The target is a DUF1491 domain-containing protein from Hyphomicrobiales.

Target sequence: MRLTSEFWVSALVRRINGSGAFAALSNKGAVEAGAIFIKFRNADGSYDLFGPAPQMVYDQTKPDERLFTALKAGVAEMEINDDLEKQKRWDRDLWIVEIEDYRGDRSELFPVAKEI

Starting nanobody, numbered sequentially rather than by an antibody scheme: QVQLQESGGGLVQAGGSLRLSCAASGFTFLILYMGWYRQAPGKEREFVAAIDINGGTNYADSVKGRFTISRDNAKNTVYLQMNSLKPEDTAVYYCAALGLRDGIIDEYWGQGTQVTVSS

The predicted pose of the binder on its target:
């Protein structure tokens, strides 16, 4: 059984804020299984956008893992916001987590799908 | 050349059912969502239902419990099963997709299929 989206997002936000960085929800989604998107601000002021990984990459070890894929990297915030507004028209139940000032290894925060 | 082709529309009596199909072709890039929008005369186009890359589904409140979206990945086809149809469901139904192509997220639209529900 996969953790609920609410629990997963809450744990992530708590962990990041406890580390001295900043995380917040800019959109609350469906408690149980709402898709989770992550808007990550890089040190240079650009942003990365992550969303749920495609089904084909979930055939690895555990189907319960919340695996992410990079949808955009190194772009302006306005481009990320425009993309998220498009996605919200298709899925009113999605979550958006915003992360800023995180200096640690991002791979420790959430798993990202490998190429191939 | 991306194409979305709807079928299955028509005239049906209230309380009846229809199944719409949408065949997608020419998508050589990631499809984030496939789904259905509808537009009644004199109204804005509105969201009906969508299915995401992991099979998660999403419905407008007005159709929950009556409509079911599903996908056949082998045929690259999305279906909308519409049950307990009401005259208020009368509209042109558009198949649509949200895709990620060369770092750009864009919407793709079919030509629409008419659904008419008579009282």
């Amino acid at each position: 059984m996969r953790l609920t989206s609410e629990f997963w997002v809450s744990a992530l936000v708590r962990r990041i804020n406890g580390s001295g960085a900043f995380a917040a929800l800019s959109n609350k989604g469906a408690v149980e299984a709402g898709a989770i998107f992550i808007k990550f601000r890089n040190a240079d002021g650009s942003y990365d956008l992550f969303g749920p990984a495609p089904q084909m990459v979930y055939d690895q070890t555990k189907p319960d893992e919340r695996l992410f894929t990079a949808l955009k990297a190194g772009v302006a915030e306005m481009e990320i916001n425009d993309d998220l507004e498009k996605q919200k028209r298709w899925d009113r139940d999605l979550w958006i987590v915003e992360i800023e000032d995180y200096r640690g290894d991002r791979s420790e925060l959430f798993p990202v799908a490998k190429e191939i | 050349q991306v194409q979305l082709q709807e079928s299955g529309g028509g005239l049906v009596q209230a309380g009846g059912s229809l199944r719409l199909s949408c065949a997608a072709s020419g998508f050589t890039f990631l499809i984030l969502y496939m789904g259905w929008y509808r537009q009644a005369p004199g109204k804005e186009r509105e969201f009906v239902a969508a299915i995401d890359i992991n099979g998660g589904t999403n419905y407008a409140d007005s159709v929950k419990g009556r409509f079911t979206i599903s996908r056949d990945n082998a045929k690259n086809t999305v279906y909308l099963q519409m049950n307990s149809l009401k005259p208020e469901d009368t509209a042109v139904y558009y198949c649509a997709a949200l895709g990620l192509r060369d770092g750009i997220i864009d919407e793709y639209w079919g030509q629409g299929t008419q659904v008419t529900v008579s009282s």

All structures and binding outcomes here are computed predictions, not measurements.

## Variant 1: Y33->W

Q: Y33->W in the binder's CDR1 would impair recognition of the target. True?

A: True, predicted recognition is greatly impaired. Y33 hydrogen-bonds to target Q87 and rests against target Q87, W90 and D91. With tryptophan the binder cannot be placed reliably, perhaps because the larger ring does not fit and lacks the hydroxyl. The starting design remains the template, the best design so far, on which each variant is built.

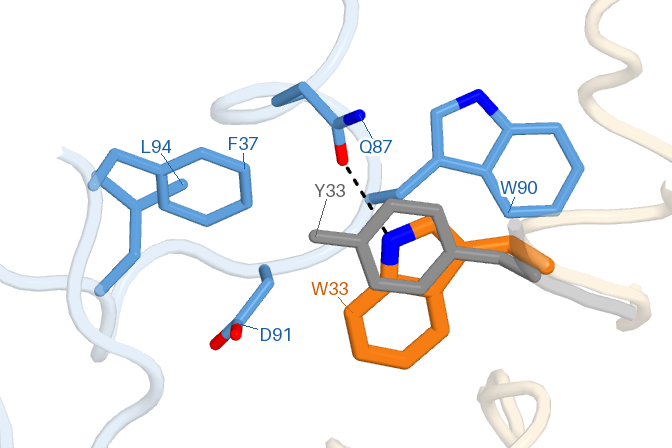
Y33->W near target Q87, W90 and D91, with the old side chain gray, the new one orange and target residues blue. Dashes in these pictures mark polar contacts in a single prediction; the discussion ignores those that don't recur across predictions.

## Variant 2: N58->R

Q: Does N58->R in CDR2 leave the nanobody binding better or worse than the template?

A: Worse, as modelled. Arginine trades a hydrogen bond to target D91 for a salt bridge. Binder D52 no longer sits near that like charge, but binder Y33 loses its packing against target Q87. The charge pairing may not repay that disturbance, and N58 stays.

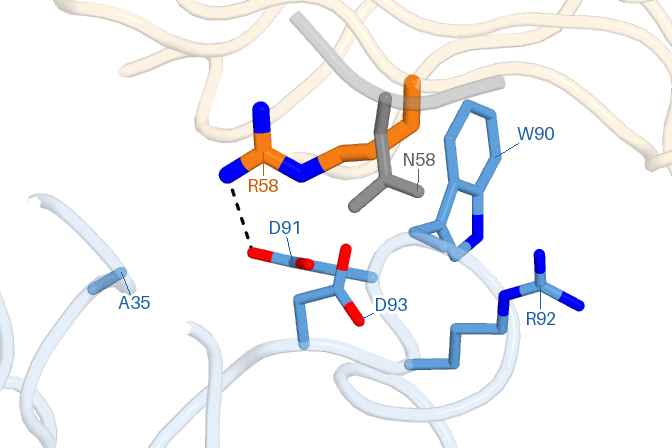
N58->R near target W90, D91 and R92.

## Variant 3: I105->K

Q: How does the I105->K variant fare against the target, compared with the template?

A: It is predicted to fare far worse. I105, in CDR3, lies against target D83 while its backbone hydrogen-bonds to target K86. Lysine yields no dependable complex. It could in principle pair with D83, but repulsion from K86 may matter more.

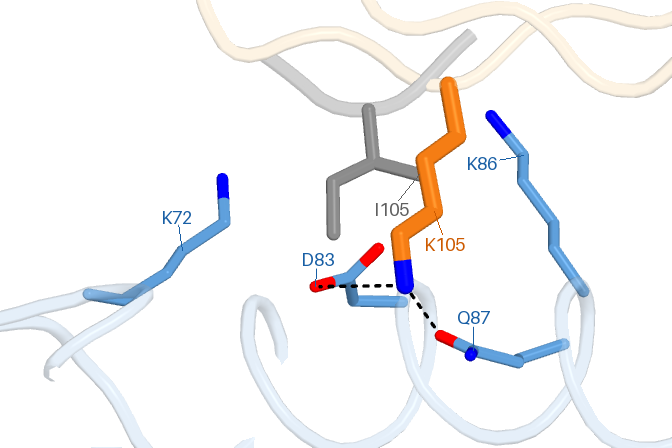
I105->K near target D83, K86 and Q87.

## Variant 4: I53->K

Q: I53->K in CDR2 would impair recognition of the target. True?

A: True, computed recognition drops sharply. I53 leans on P54 in a target loop, and the lysine variant's placement is uncertain. A proline ring offers a nonpolar surface, which probably makes a poor partner for a charged side chain.

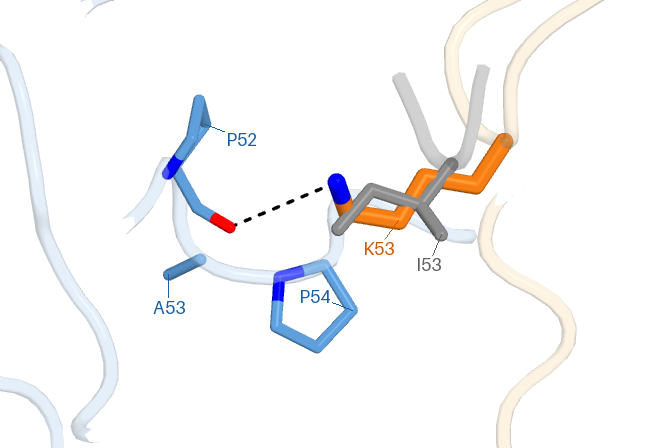
I53->K beside target P52, A53 and P54.

## Variant 5: N54->Q

Q: Is binding better or worse than the template's with N54->Q in CDR2?

A: Far better, in the prediction. N54 hydrogen-bonds to the backbone of target A53 and Q55. Glutamine, one methylene longer, keeps the A53 bond, packs against target P52 and Y58, and hydrogen-bonds to Y58. That reach seems to outweigh losing the Q55 bond and the salt bridge from binder D106 to target K86. This variant becomes the template.

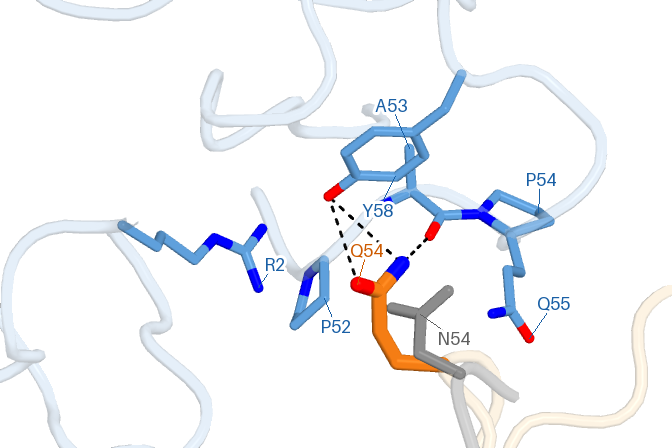
N54->Q among target P52, A53, Q55 and Y58.

## Variant 6: Q54->F

Q: How does Q54->F fare compared with the template?

A: Far worse, by computation, with no trustworthy bound arrangement. A phenylalanine side chain cannot make glutamine's hydrogen bonds to target A53 and Y58, and its ring may also be too bulky for the site.

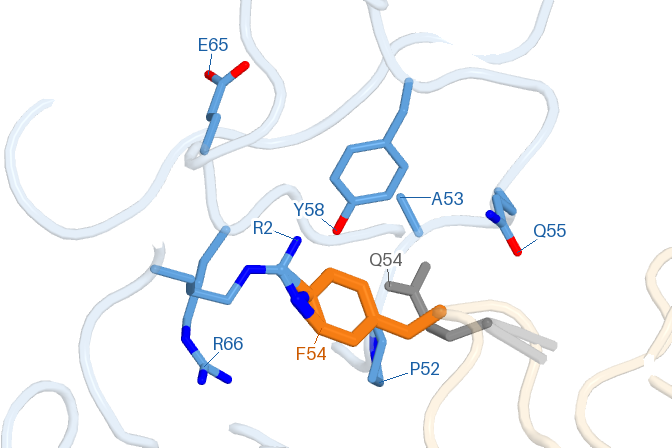
Q54->F near target P52, A53 and Y58.

## Variant 7: I53->F and Q54->N

Q: Together, I53->F and Q54->N would impair recognition. True?

A: True, modelled recognition is much poorer. F53 adds target A53 to isoleucine's contacts with target P52 and P54. N54 bonds to the target backbone again but gives up target Y58, and binder L100 leaves target L71. Undoing the glutamine probably contributes, though this pair cannot show what phenylalanine does alone.

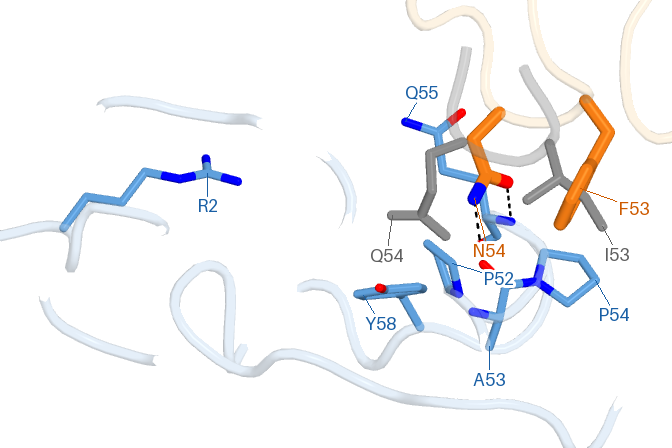
I53->F and Q54->N near target P52, A53, P54, Q55 and Y58.

## Variant 8: L32->Q

Q: Does L32->Q in CDR1 leave binding better or worse than the template's?

A: Far worse, the prediction says. L32 only grazes target L71 and Q87, yet the glutamine variant has no reliable placement. Such light contacts do not explain so large a loss.

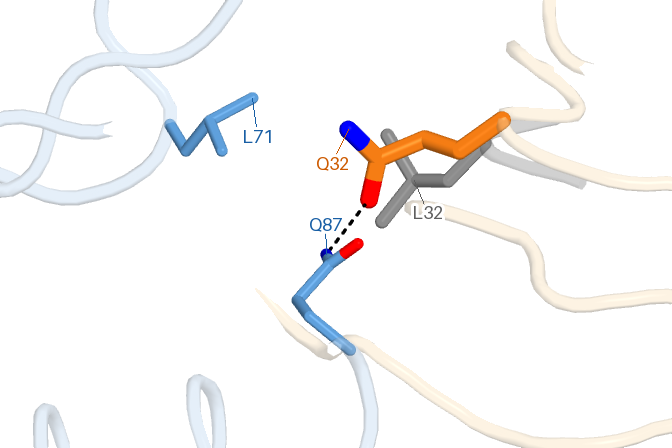
L32->Q near target L71 and Q87.

## Variant 9: G103->L

Q: How does G103->L in CDR3 fare relative to the template?

A: It is expected to fare worse. Leucine keeps the backbone hydrogen bond to target K72 and adds packing against target L71, but binder L98 loses contact with target Q87. Glycine's flexibility may help the rest of the loop settle, and G103 stays.

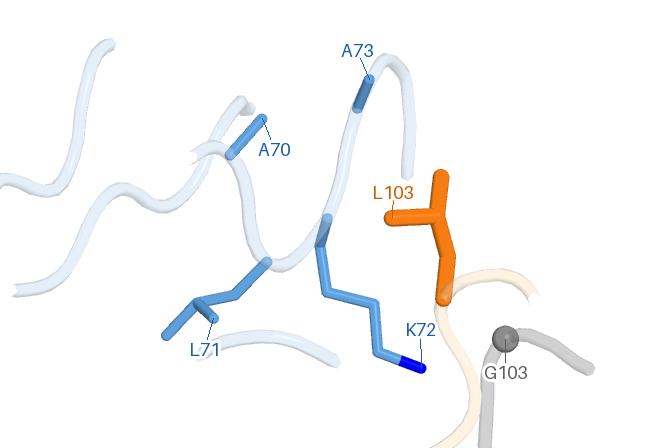
G103->L beside target L71 and K72.

## Variant 10: I53->H and G103->Y

Q: I53->H with G103->Y would impair recognition. True?

A: True, and the predicted loss is large. H53 touches target P52 and bonds to its backbone, but leaves target P54. Y103 keeps the backbone bond to target K72, lies along target A70, L71 and K72, and hydrogen-bonds to target E115. The added contacts do not account for the result, and neither substitution can be blamed alone.

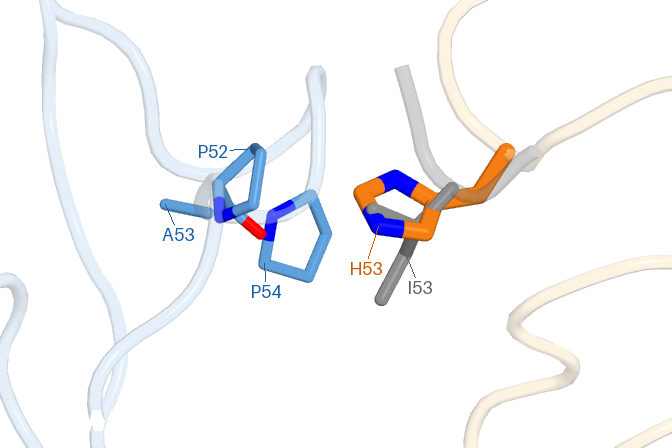
I53->H beside target P52, A53 and P54.

## Variant 11: I105->L

Q: With I105->L, does the nanobody bind better or worse than the template?

A: Better, as computed. Leucine preserves the packing against target D83 and the backbone bond to target K86, and now also packs against K86. Branching farther from the backbone seems to suit this helix surface while keeping the position nonpolar. L105 joins Q54 in the template.

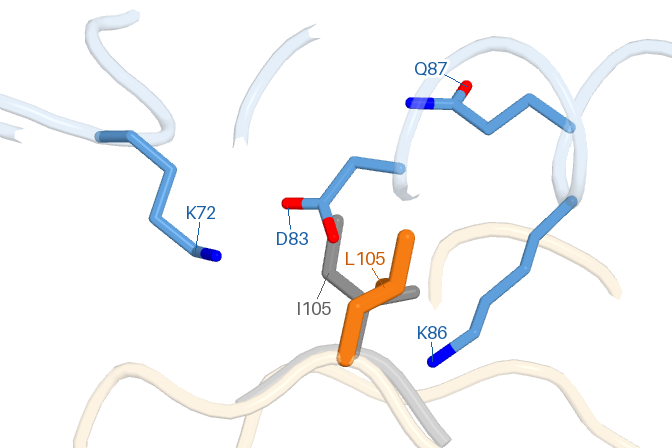
I105->L near target D83, K86 and Q87.

## Variant 12: A97->I and L100->Q

Q: How does the CDR3 pair A97->I and L100->Q fare compared with the template?

A: It fares far worse in the prediction, and no credible complex emerges. In the template, A97 just brushes target W90, and L100 rests on target L71. Isoleucine might crowd its surroundings, or glutamine might spoil a nonpolar contact, but the two effects cannot be separated.

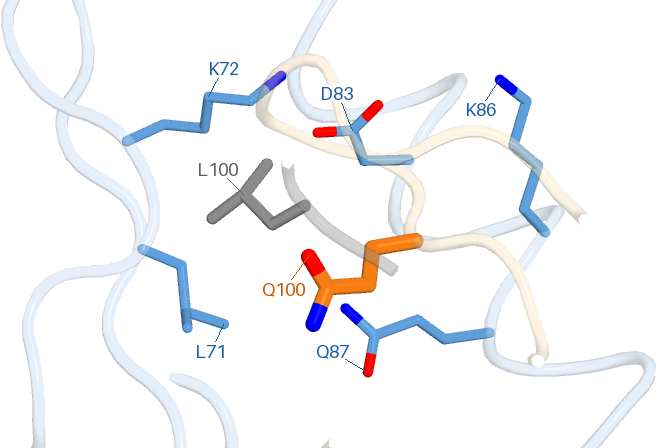
L100->Q near target L71 and K72, with the variant laid onto the template's pose.

## Variant 13: L32->Q and I53->V

Q: Combining L32->Q and I53->V would impair recognition. True?

A: Not true; predicted recognition stays about steady. L32 by now packs against target Q87, whereas Q32 hydrogen-bonds to it and touches target L71. V53 keeps target P54, adds target P52 and forms a backbone-to-backbone bond with target Q55. Binder L105 also reaches target Q87.

L32->Q alone is very costly in variant 8, so valine may compensate, or the template with L105 may tolerate it better. Neither substitution is kept.

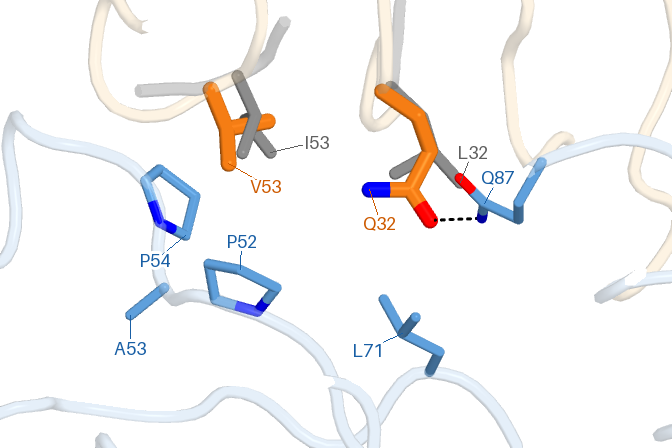
L32->Q and I53->V with target P52, P54, L71 and Q87.

## Variant 14: L32->H

Q: Is binding better or worse than the template's after L32->H?

A: Far worse, as modelled. H32 trades packing against target Q87 for a hydrogen bond and touches target L71, while binder L105 gains contact with Q87. These changes mirror those around Q32 in variant 13, so the contacts alone do not explain the loss.

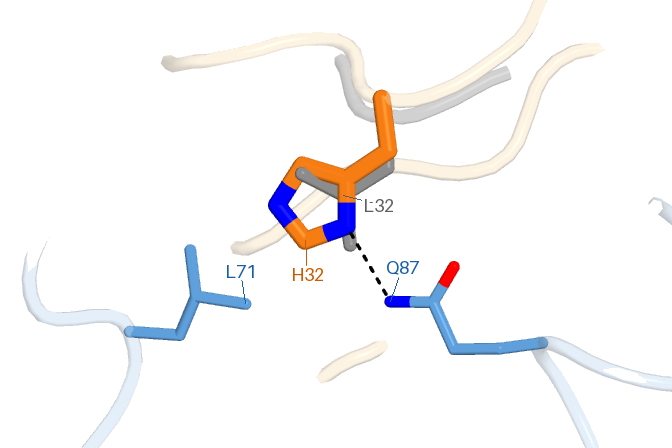
L32->H near target L71 and Q87.

## Variant 15: Q54->N

Q: Briefly, how does Q54->N on its own fare compared with the template?

A: It is predicted to fare worse. Asparagine only rests against target Q55, giving up the packing against target P52 and Y58 and the hydrogen bonds to target A53 and Y58. Both side chains end in an amide, which points to length as glutamine's advantage.

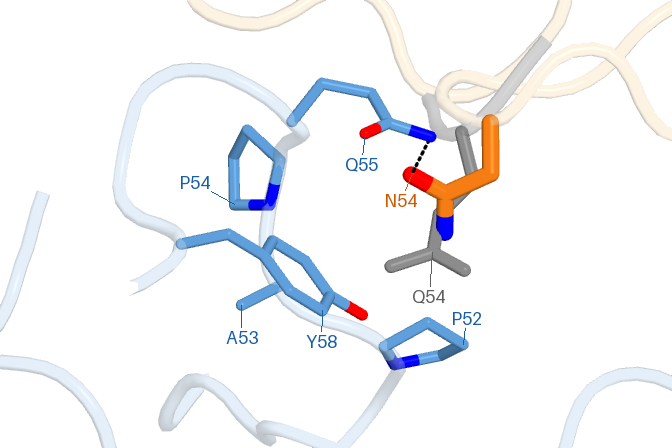
Q54->N near target P52, A53, Q55 and Y58.

## Variant 16: I53->M and N58->I

Q: I53->M together with N58->I would impair recognition. True?

A: Not true; computed recognition improves. M53 stays against target P54 and gains a backbone-to-backbone bond with target Q55. I58 loses asparagine's hydrogen bond to target D91 but still packs there. Target W90 regains packing from binder A50 and loses it from binder E107. Neither substitution can take the credit alone, and both enter the template.

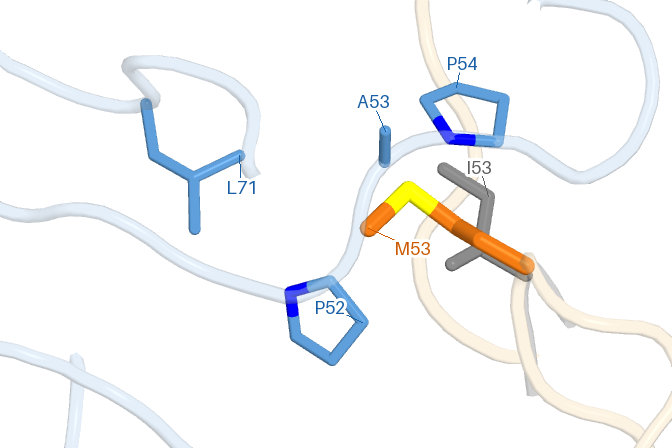
I53->M near target P52, A53 and P54.

## Variant 17: L105->R and E107->A

Q: Do L105->R and E107->A leave binding better or worse than the template's?

A: Far worse, by prediction, with the binder's position left uncertain. Alanine removes E107's salt bridge to target R89 and its hydrogen bond to target W90. Arginine puts a positive charge where leucine meets target D83 and K86. Either could hurt beside the target's basic K86 and R89.

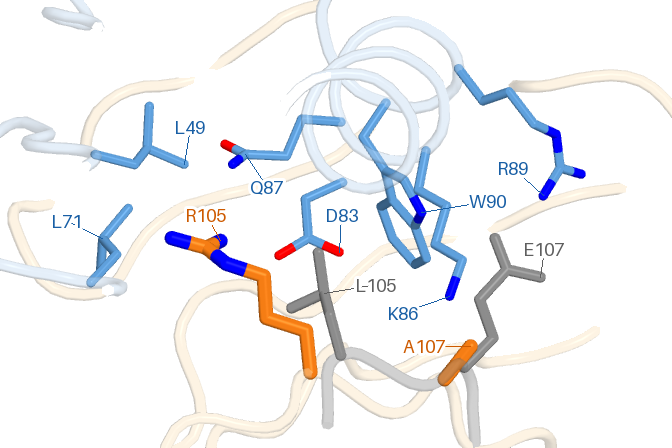
L105->R and E107->A near target D83, K86, R89 and W90, with the variant laid onto the template's pose.

## Variant 18: I58->V

Q: How does the I58->V variant fare compared with the template?

A: It is computed to fare far worse. Valine, one carbon smaller, still touches target D91. Binder Y59 gains a backbone bond to target R92 and binder E107 packs against target W90, but binder K64 comes close to the like-charged R92. That repulsion may contribute, though the contacts do not clearly explain a loss this large. I58 stays.

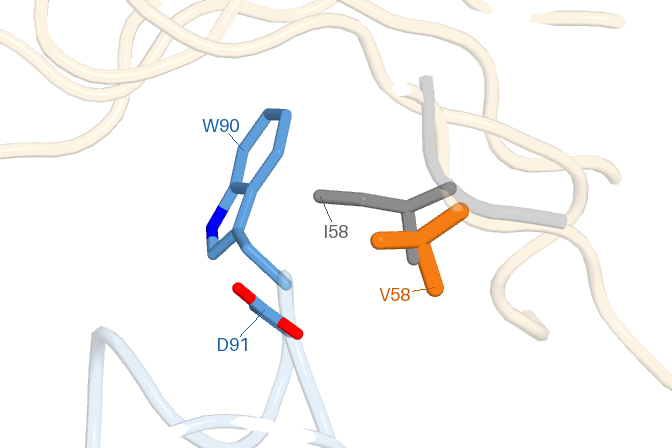
I58->V beside target W90 and D91.

## What the predictions favor

The best design overall is variant 16, carrying I53->M, N54->Q, N58->I and I105->L. It is predicted to bind far better than the starting nanobody, with a confidently modelled interface.

Final sequence: QVQLQESGGGLVQAGGSLRLSCAASGFTFLILYMGWYRQAPGKEREFVAAIDMQGGTIYADSVKGRFTISRDNAKNTVYLQMNSLKPEDTAVYYCAALGLRDGILDEYWGQGTQVTVSS

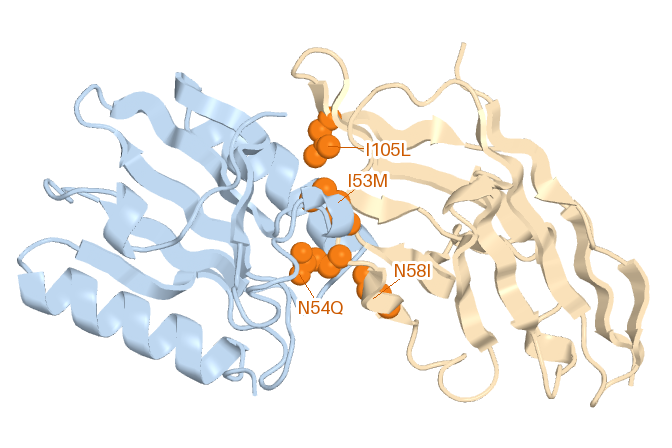
The final complex, with the target pale blue, the binder pale orange and side chains that differ from the start shown as orange spheres.

On the target's helix, the modelled interface centers on W90, surrounded by binder Y33, Y37, F47, A50, A96 and L98. The predictions favor tyrosine at binder position 33, which also bonds to target Q87, and leucine at 105 against target D83 and K86. The best design retains acidic partners for the target's arginines: binder E107 for R89 and binder D61 for R92.

At the target loop from P52 to Y58, they favor glutamine at binder position 54, long enough to reach target Y58, beside a nonpolar, nonaromatic residue at 53. Methionine there works in combination with isoleucine at binder position 58, which lies against target D91. Along the target's strand, the favored design keeps binder L100 on L71 and a glycine at 103 bonded to K72.

The predictions disfavor positive charge at binder positions 53, 58 and 105, tryptophan at 33, phenylalanine or asparagine at 54, valine at 58, bulk at 103, and a polar replacement for L32 made on its own. An added contact or salt bridge is no guarantee of better predicted binding, so judge each substitution by what happens across the whole interface.